A tryptophan sits in a helical patch on the MmyB-like transcription regulator ligand binding domain-containing protein from Streptosporangiaceae, with leucines, alanines, a histidine and two arginines among its neighbours. This protein is our target, and the binder is an 83-residue helical minibinder.

The target sequence, which may be a single domain of the protein, is: MNSSKILGDFLRDRRSGGGYGPRWRDWADPCLQRLIDGWYGVPVLLCDPLMNVCAANDLGAALLSGLRHTDNLFKLIFLDPAARDFFTEWPHIAAAATDVLHSIAAQGHHPGLTALLGELAEQSQEFRRMWAGHDVSSDARRVKRLRHPAVGELTLFCDVLDVVRLPGHHVLALQAEPGSPSEQALALLGSLAATAN

The starting binder is: GLTEEERKKIQREELEEDLDRVNTALDIKDELEDEVQYELDNNDDLDDDEREDLEHKIDAIQLIKAILEISKTIIEQLLEELN

Structure prediction before any mutation:
């Protein structure tokens, strides 16, 4: 596929607004949902190859509850107006995300990738600059420093697990250090989410 | 600045720097694409798997360039609006 065809496909798709987000049908594995539902005290997200959020446990959903673009983690990072407040080290998060997007692009065409990249480029000057300036892989940081509107600051360690029987899908688990203020904040967040719904 | 003219000058300079970065990135990707295409066209020793890998690399470069072209178009439109 040449660059002219890719650009043409993007311009045609701009009108649709990138309606490829995760659907109930893409998440037809109740055993995996039960598995992540059993992880108490740990926000857990299940993502497809383009980082669409396919599933989350209750605490994972609560962690993202104040954000607008919770259906795709790249859109959350670059397009959500609250992202820079939520990610206190946003420049590092955005650089790592751009590196992942370049890596996905280097693996060849993926359904929905062109639409996602086009939407990010159209709506985010910061994405356009990082995409154009990308030269060398950034070192992704396991530690995520977040500010949640309901519980304040969280320092979480993000581990990514491959789902072998669903190639390209990942489980993201964000653990607080045991005994830390972040662990107490996650417990509070879980309690607040339970009483709100 | 306080003046509209000073604000427009700063914005224009910033957009021109962004455009330079995009054009530089496009040139680098054009050169990489040419190198890979030359190998595809001229290396008779490639097996089927190696040829497929190089073809996938061409596709990847073309996608990266397409996104850079979108950025270039947006920057040029914004510069035109500044006169």
């Amino acid at each position: 596929m040449n660059s002219s065809k890719i650009l043409g496909d993007f311009l045609r798709d701009r009108r649709s607004g990138g309606g490829y987000g995760p659907r109930w049908r893409d998440w037809a594995d109740p055993c995996l949902q039960r598995l992540i539902d059993g992880w108490y005290g740990v926000p857990v997200l299940l993502c497809d190859p383009l980082m669409n959020v396919c599933a989350a446990n209750d605490l994972g959903a609560a962690l993202l509850s104040g954000l607008r673009h919770t259906d795709n983690l790249f859109k959350l990072i670059f397009l959500d107006p609250a992202a820079r407040d939520f990610f206190t080290e946003w420049p590092h998060i955005a650089a790592a995300a751009t590196d992942v997007l370049h890596s996905i692009a280097a693996q060849g065409h993926h359904p929905g990738l062109t639409a996602l990249l086009g939407e990010l480029a159209e709506q985010s000057q910061e994405f356009r600059r990082m995409w154009a300036g990308h030269d060398v892989s950034s070192d992704a940081r396991r530690v995520k420093r977040l500010r949640h509107p309901a519980v304040g600051e969280l320092t979480l360690f993000c581990d990514v697990l491959d789902v072998v029987r669903l190639p390209g899908h990942h489980v993201l688990a964000l653990q607080a250090e045991p005994g830390s203020p972040s662990e107490q904040a996650l417990a509070l967040l879980g309690s607040l989410a339970a009483t709100a719904n | 600045g306080l003046t509209e003219e000073e604000r427009k000058k700063i914005q224009r300079e910033e957009l021109e720097e962004d455009l330079d970065r995009v054009n530089t990135a496009l040139d680098i990707k054009d050169e990489l694409e040419d190198e890979v295409q030359y190998e595809l066209d001229n290396n008779d020793d490639l097996d089927d798997d190696e040829r497929e890998d190089l073809e996938h690399k061409i596709d990847a470069i073309q996608l990266i360039k397409a996104i850079l072209e979108i950025s270039k178009t947006i920057i040029e439109q914004l510069l035109e609006e500044l006169n």

All structures and binding effects here are computed, and only experiments could confirm them. Each mutant carries an edit to the binder and is compared with the baseline, the best design up to that point.

What does Asp18Gln do in the binder's first helix? It brings a large predicted loss. Asp18 forms a salt bridge with the target's Arg129 and a hydrogen bond with its Gln125. Glutamine can hydrogen bond but has no charge, so the missing salt bridge is a likely cause, though the mutant cannot be placed reliably on the target.

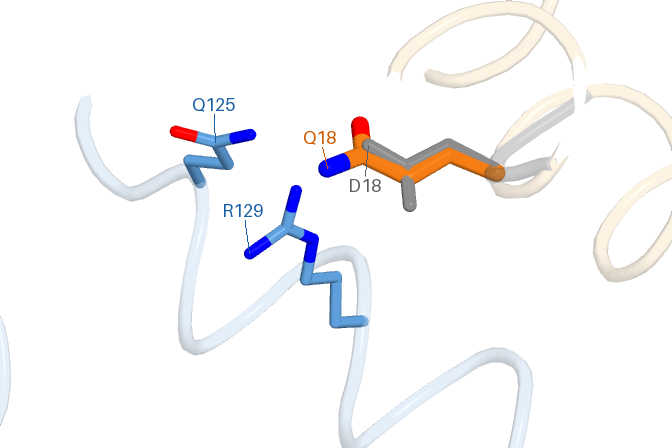
Asp18Gln is laid onto the baseline pose, with the old side chain gray, the new one orange and the target's Gln125 and Arg129 blue. Each close-up shows one of several predicted models, with close polar atoms joined by dashes; some don't hold up in repeat predictions, and the text doesn't count them.

How does Leu68Ile, an exchange of isomers in the second helix, fare? The predicted loss is large. Leu68 rests against the target's Trp131 and Ala132, whereas the mutant has no dependable binding geometry. Isoleucine branches closer to the backbone, which may spoil the fit despite the similar chemistry.

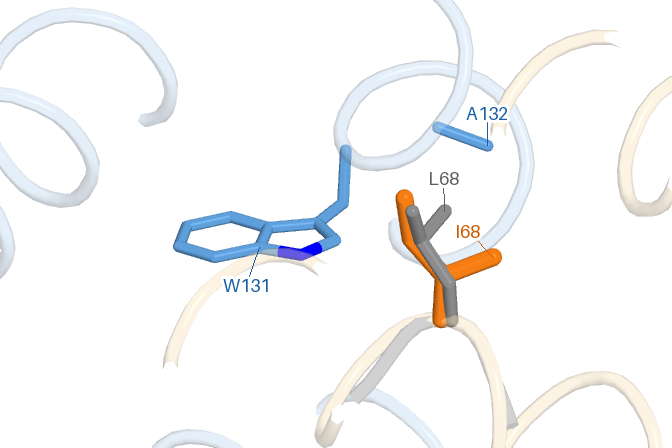
Leu68Ile is shown beside the target's Trp131 and Ala132.

What about the opposite exchange next door, Ile67Leu? This gives a predicted loss too, though a less severe one. Ile67 touches both Leu117 and Trp131 of the target, and with leucine the binder's placement becomes uncertain. The shape of the side chain seems to count here as well.

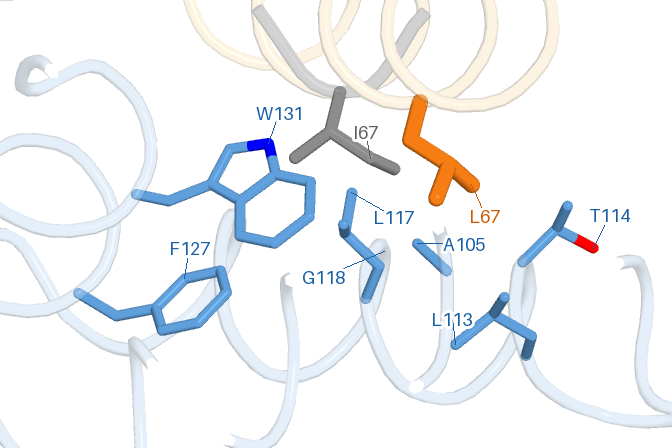
Ile67Leu appears among target residues including Leu117, Phe127 and Trp131.

What follows when Leu63Ala shortens a side chain in the second helix? A large predicted loss follows. Leu63 reaches the target's Ala105, Leu113 and Leu117. The mutant yields no trustworthy complex, but a lone methyl group is probably too short to cover that nonpolar patch.

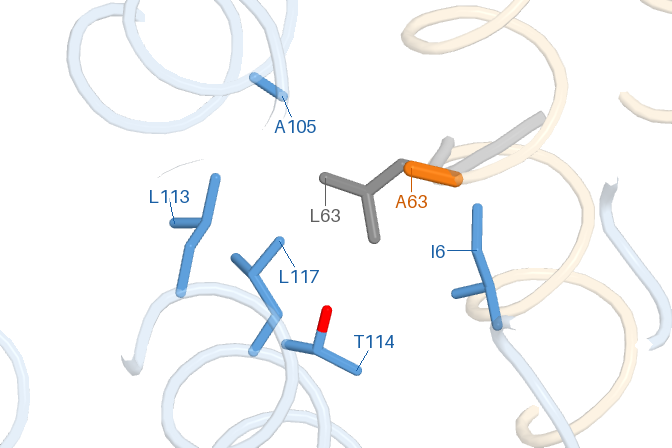
Leu63Ala is overlaid on the baseline pose near the target's Ala105, Leu113 and Leu117.

Does Leu63Asn behave differently? No, it also shows a large predicted loss, and its position on the target is unresolved. Asparagine roughly keeps leucine's branched outline but would bring a polar amide to the target's leucines. Together, the two mutants suggest that this position needs both bulk and nonpolar character.

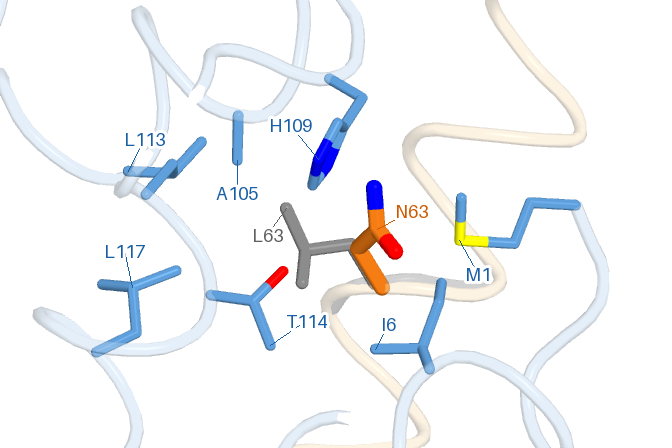
Leu63Asn is overlaid on the baseline pose near the target's Ala105, Leu113 and Leu117.

How does Ser71Gln, further along the second helix, turn out? It ends in a large predicted loss. Little Ser71 lies against the target's Arg128, and the longer glutamine may not have room there. Without a reliable model of the mutant complex, crowding remains an inference.

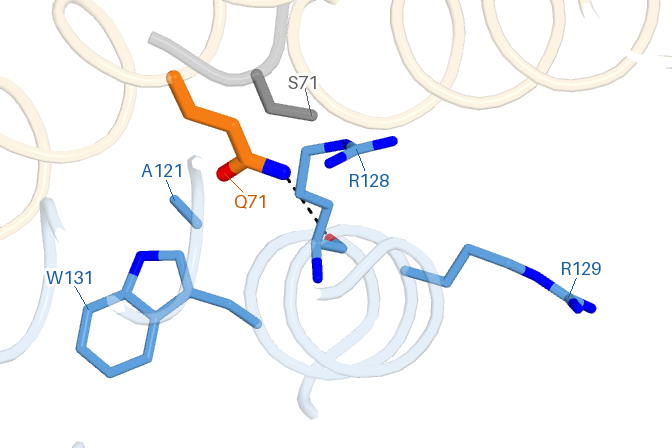
Ser71Gln is shown with the target's Ala121, Arg128, Arg129 and Trp131.

What happens when Gln62Tyr adds an aromatic ring to the same helix? The result is a large predicted loss. Gln62 makes no consistent contact with the target, and the mutant settles into no clear arrangement, so the contacts do not explain this outcome.

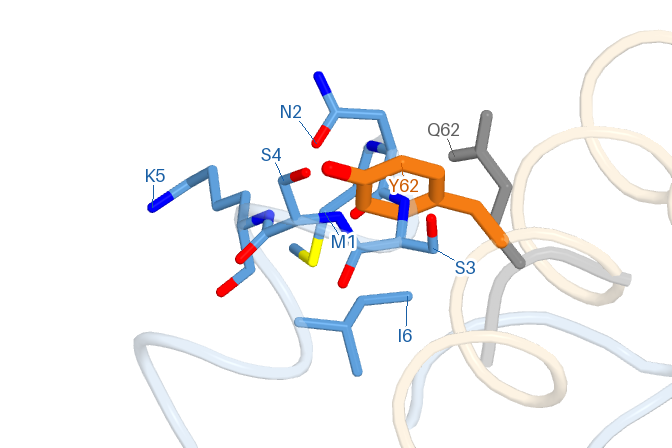
Gln62Tyr is laid onto the baseline pose beside target residues Met1 through Ile6.

What is the effect of Ile67Gln? It causes a large predicted loss, with no convincing placement of the binder. A flexible polar side chain replaces the hydrocarbon that meets the target's Leu117 and Trp131, and it presumably suits those oily surfaces poorly.

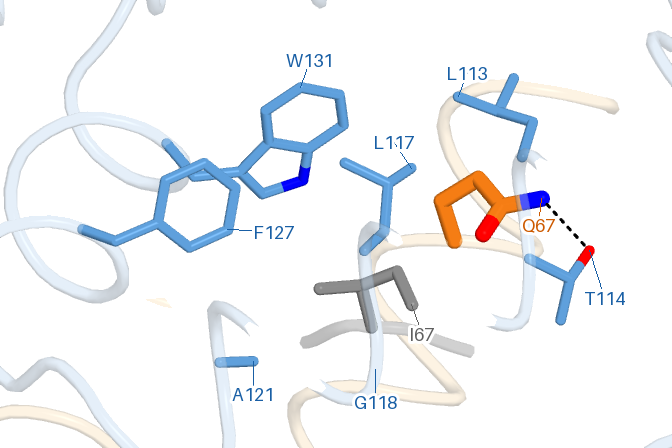
Ile67Gln is drawn with target residues including Leu117, Gly118 and Trp131.

Where does Ile64Met, also in the second helix, leave the design? It leaves it with a large predicted loss. Ile64 sits against the target's His102 and Trp131 and has a backbone hydrogen bond with the latter. The mutant's contacts are uncertain, but methionine may be too long and flexible to stand in for a compact, branched residue.

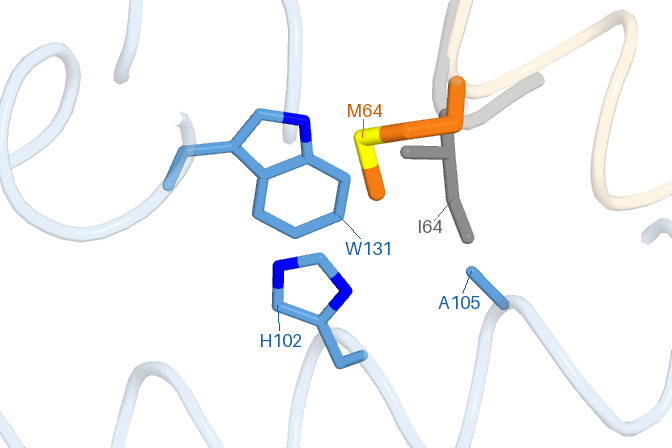
Ile64Met is overlaid on the baseline pose with the target's His102, Ala105 and Trp131.

What comes of removing one carbon with Ile74Val, late in the second helix? This is a predicted gain, and the mutant replaces the starting design as the baseline. Val74 meets the target's Glu122 and Arg128 just as isoleucine does. The smaller group may fit more comfortably, but the unchanged contacts offer no clear explanation.

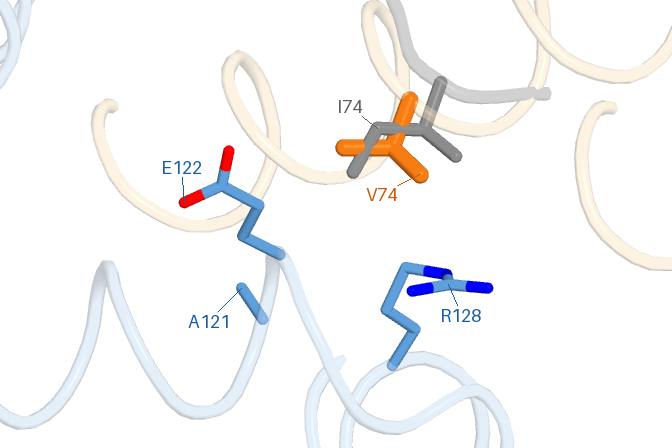
Ile74Val is shown near the target's Ala121, Glu122 and Arg128.

How does the design respond to Ala60Tyr, earlier in that helix? It makes a large predicted gain. Ala60 touches only the target's Ala106, whereas Tyr60 spreads across His102, Ala105 and Ala106 and hydrogen bonds to His102. The broad ring and new bond plausibly outweigh the contact that the binder's Leu63 gives up with Ala105. Tyr60 joins Val74 in the baseline.

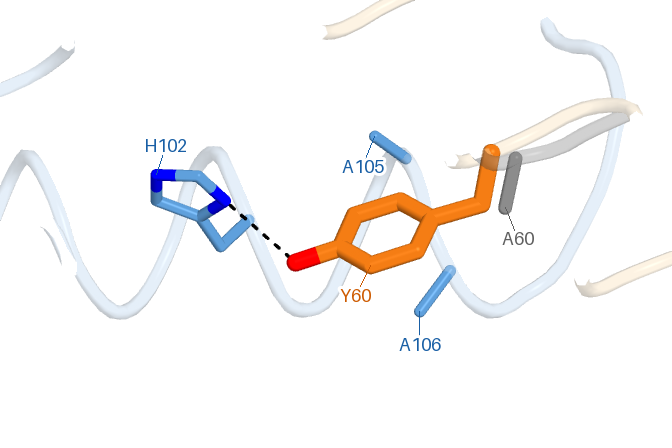
Ala60Tyr is shown with the target's His102, Ala105 and Ala106.

What does a polar side chain do in Val74Asn? It produces a large predicted loss. Asn74 keeps the contact with the target's Arg128 but drops Glu122. Elsewhere, the binder's Tyr60 stops packing against His102 and its Ile64 loses the backbone hydrogen bond with Trp131, although its Leu63 regains Ala105. Such distant changes suggest that the whole helix shifts.

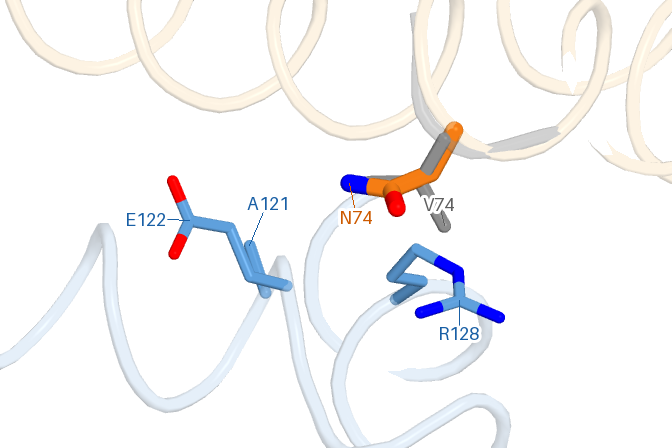
Val74Asn appears beside the target's Ala121, Glu122 and Arg128.

What if Ser71Asp introduces a negative charge? The predicted loss is large. One might expect aspartate to pair with the target's Arg128, which serine touches, yet no reliable complex emerges. Both glutamine and aspartate are bigger than serine, so limited space could account for both results.

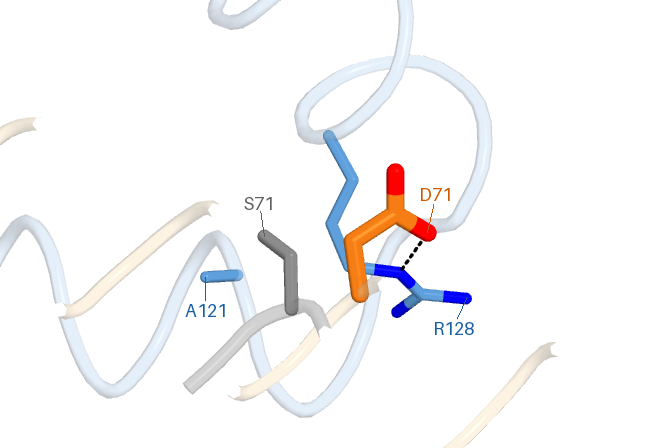
Ser71Asp is drawn with the target's Ala121 and Arg128.

How does Ile67Gly, which removes a side chain entirely, compare with the baseline? It registers a large predicted loss. Glycine only grazes the target's Trp131 and no longer reaches Leu117. The binder's Leu63 also parts from Thr114 and Leu117, while its Ile70 picks up Gly118. The edit probably leaves a gap, and glycine may loosen the helix as well.

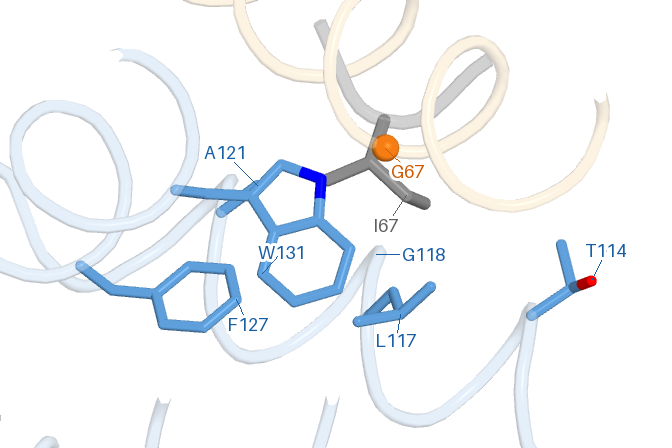
Ile67Gly is shown among target residues including Thr114, Leu117, Gly118 and Trp131.

What does trimming a side chain with Ile64Val bring? It brings a predicted gain, so Val64 is carried forward with Tyr60 and Val74. Valine preserves the contacts with the target's His102 and Trp131, including the backbone hydrogen bond. These alone do not explain the gain, though keeping isoleucine's branching with less bulk may ease the fit.

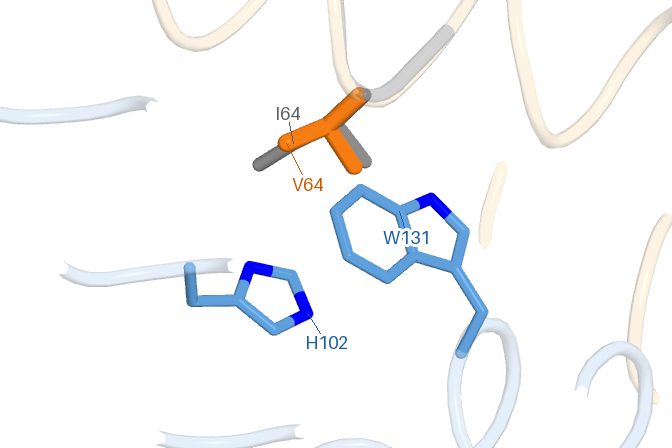
Ile64Val appears with the target's His102 and Trp131.

What is the result of reversing a charge in the first helix with Glu14Lys? Predicted binding is essentially unchanged, and the baseline keeps Glu14. Either residue only brushes the target's Arg129, which may be why the charge matters so little. A new contact between the binder's Arg21 and the target's Ala132 brings no evident net benefit.

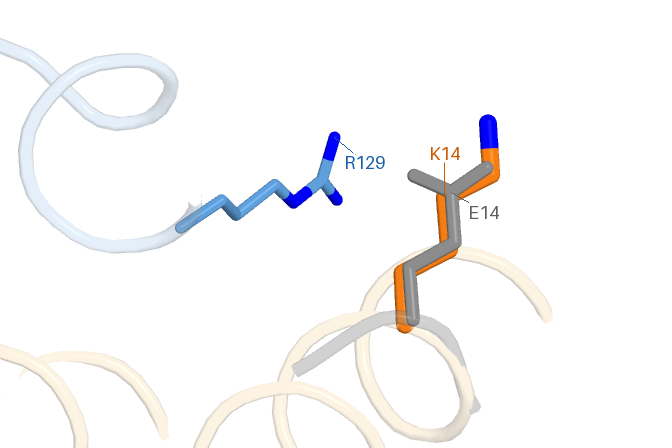
Glu14Lys is shown near the target's Arg129.

How does Val64Leu fare? It suffers a large predicted loss. Leu64 still touches the target's Trp131 but loses both the His102 contact and the backbone hydrogen bond. Valine and isoleucine branch at the first side-chain carbon, the beta carbon, while leucine and methionine do not, so this position appears to prefer beta branching.

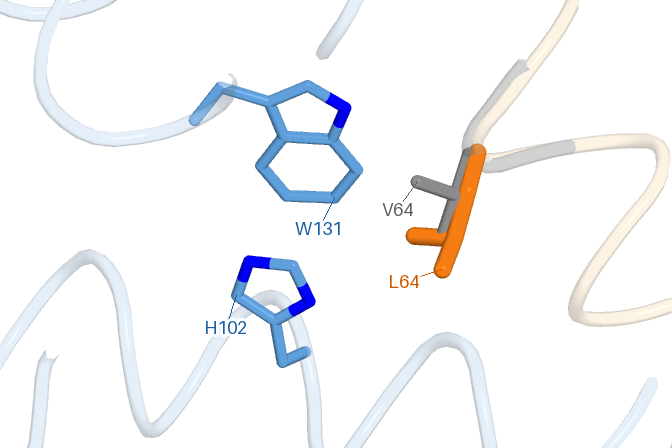
Val64Leu is drawn beside the target's His102 and Trp131.

What does Ile67Gln do now that Tyr60, Val64 and Val74 are in place? Again there is a large predicted loss. This time Gln67 is modelled against the target's Leu117 and Trp131, with a hydrogen bond to the backbone of Gly118, but the binder's Leu63 loses Leu113 and Thr114. One new bond apparently cannot repay the disturbed packing and the cost of taking an amide out of water.

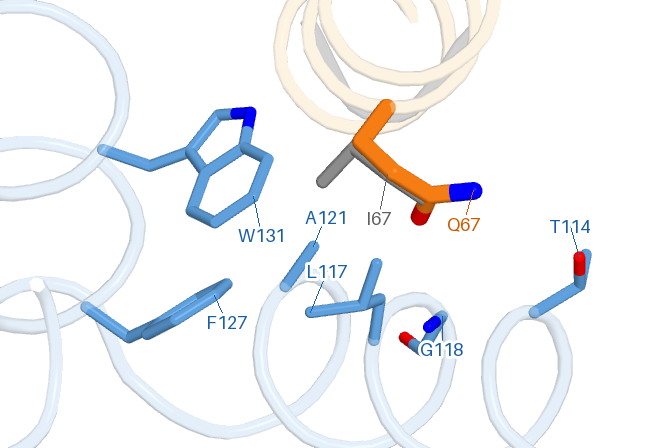
Ile67Gln is shown with target residues including Thr114, Leu117, Gly118 and Trp131.

The best design overall is Ala60Tyr/Ile64Val/Ile74Val, a large predicted gain over the start, with a confidently modelled interface. Its sequence is: GLTEEERKKIQREELEEDLDRVNTALDIKDELEDEVQYELDNNDDLDDDEREDLEHKIDYIQLVKAILEISKTVIEQLLEELN

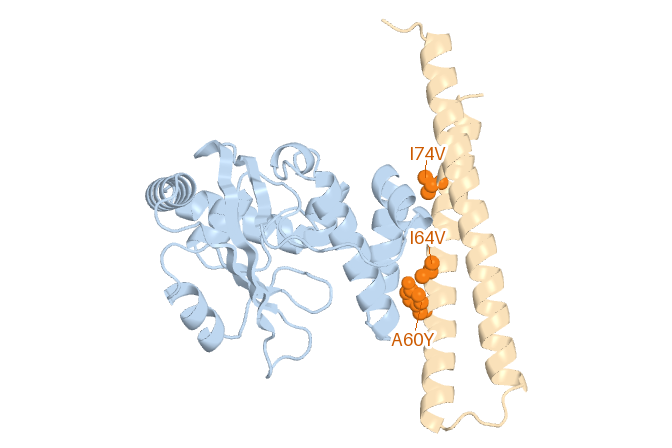
The final complex shows the target in pale blue and the binder in pale orange, with side chains that differ from the start as orange spheres.

For this target, the predictions favor a helix that lays closely fitted nonpolar side chains over Trp131 and Leu117. The binder's Leu63, Val64, Ile67 and Leu68 form that core, with a small beta-branched residue preferred at 64. At one end, Tyr60 covers the target's Ala105 and Ala106 and hydrogen bonds to His102. At the other, a small serine at 71 and a compact nonpolar valine at 74 suit the surface around the target's Arg128. From the first helix, Asp18 supplies a negative charge for the target's Arg129.

The predictions argue against polar or very small residues at binder positions 63 and 67, leucine or methionine at 64, larger side chains at 71, asparagine at 74, tyrosine at 62 and a neutral amide at 18. Even exchanging leucine and isoleucine at 67 or 68 is disfavored, so the core appears to need matching shape as well as nonpolar chemistry.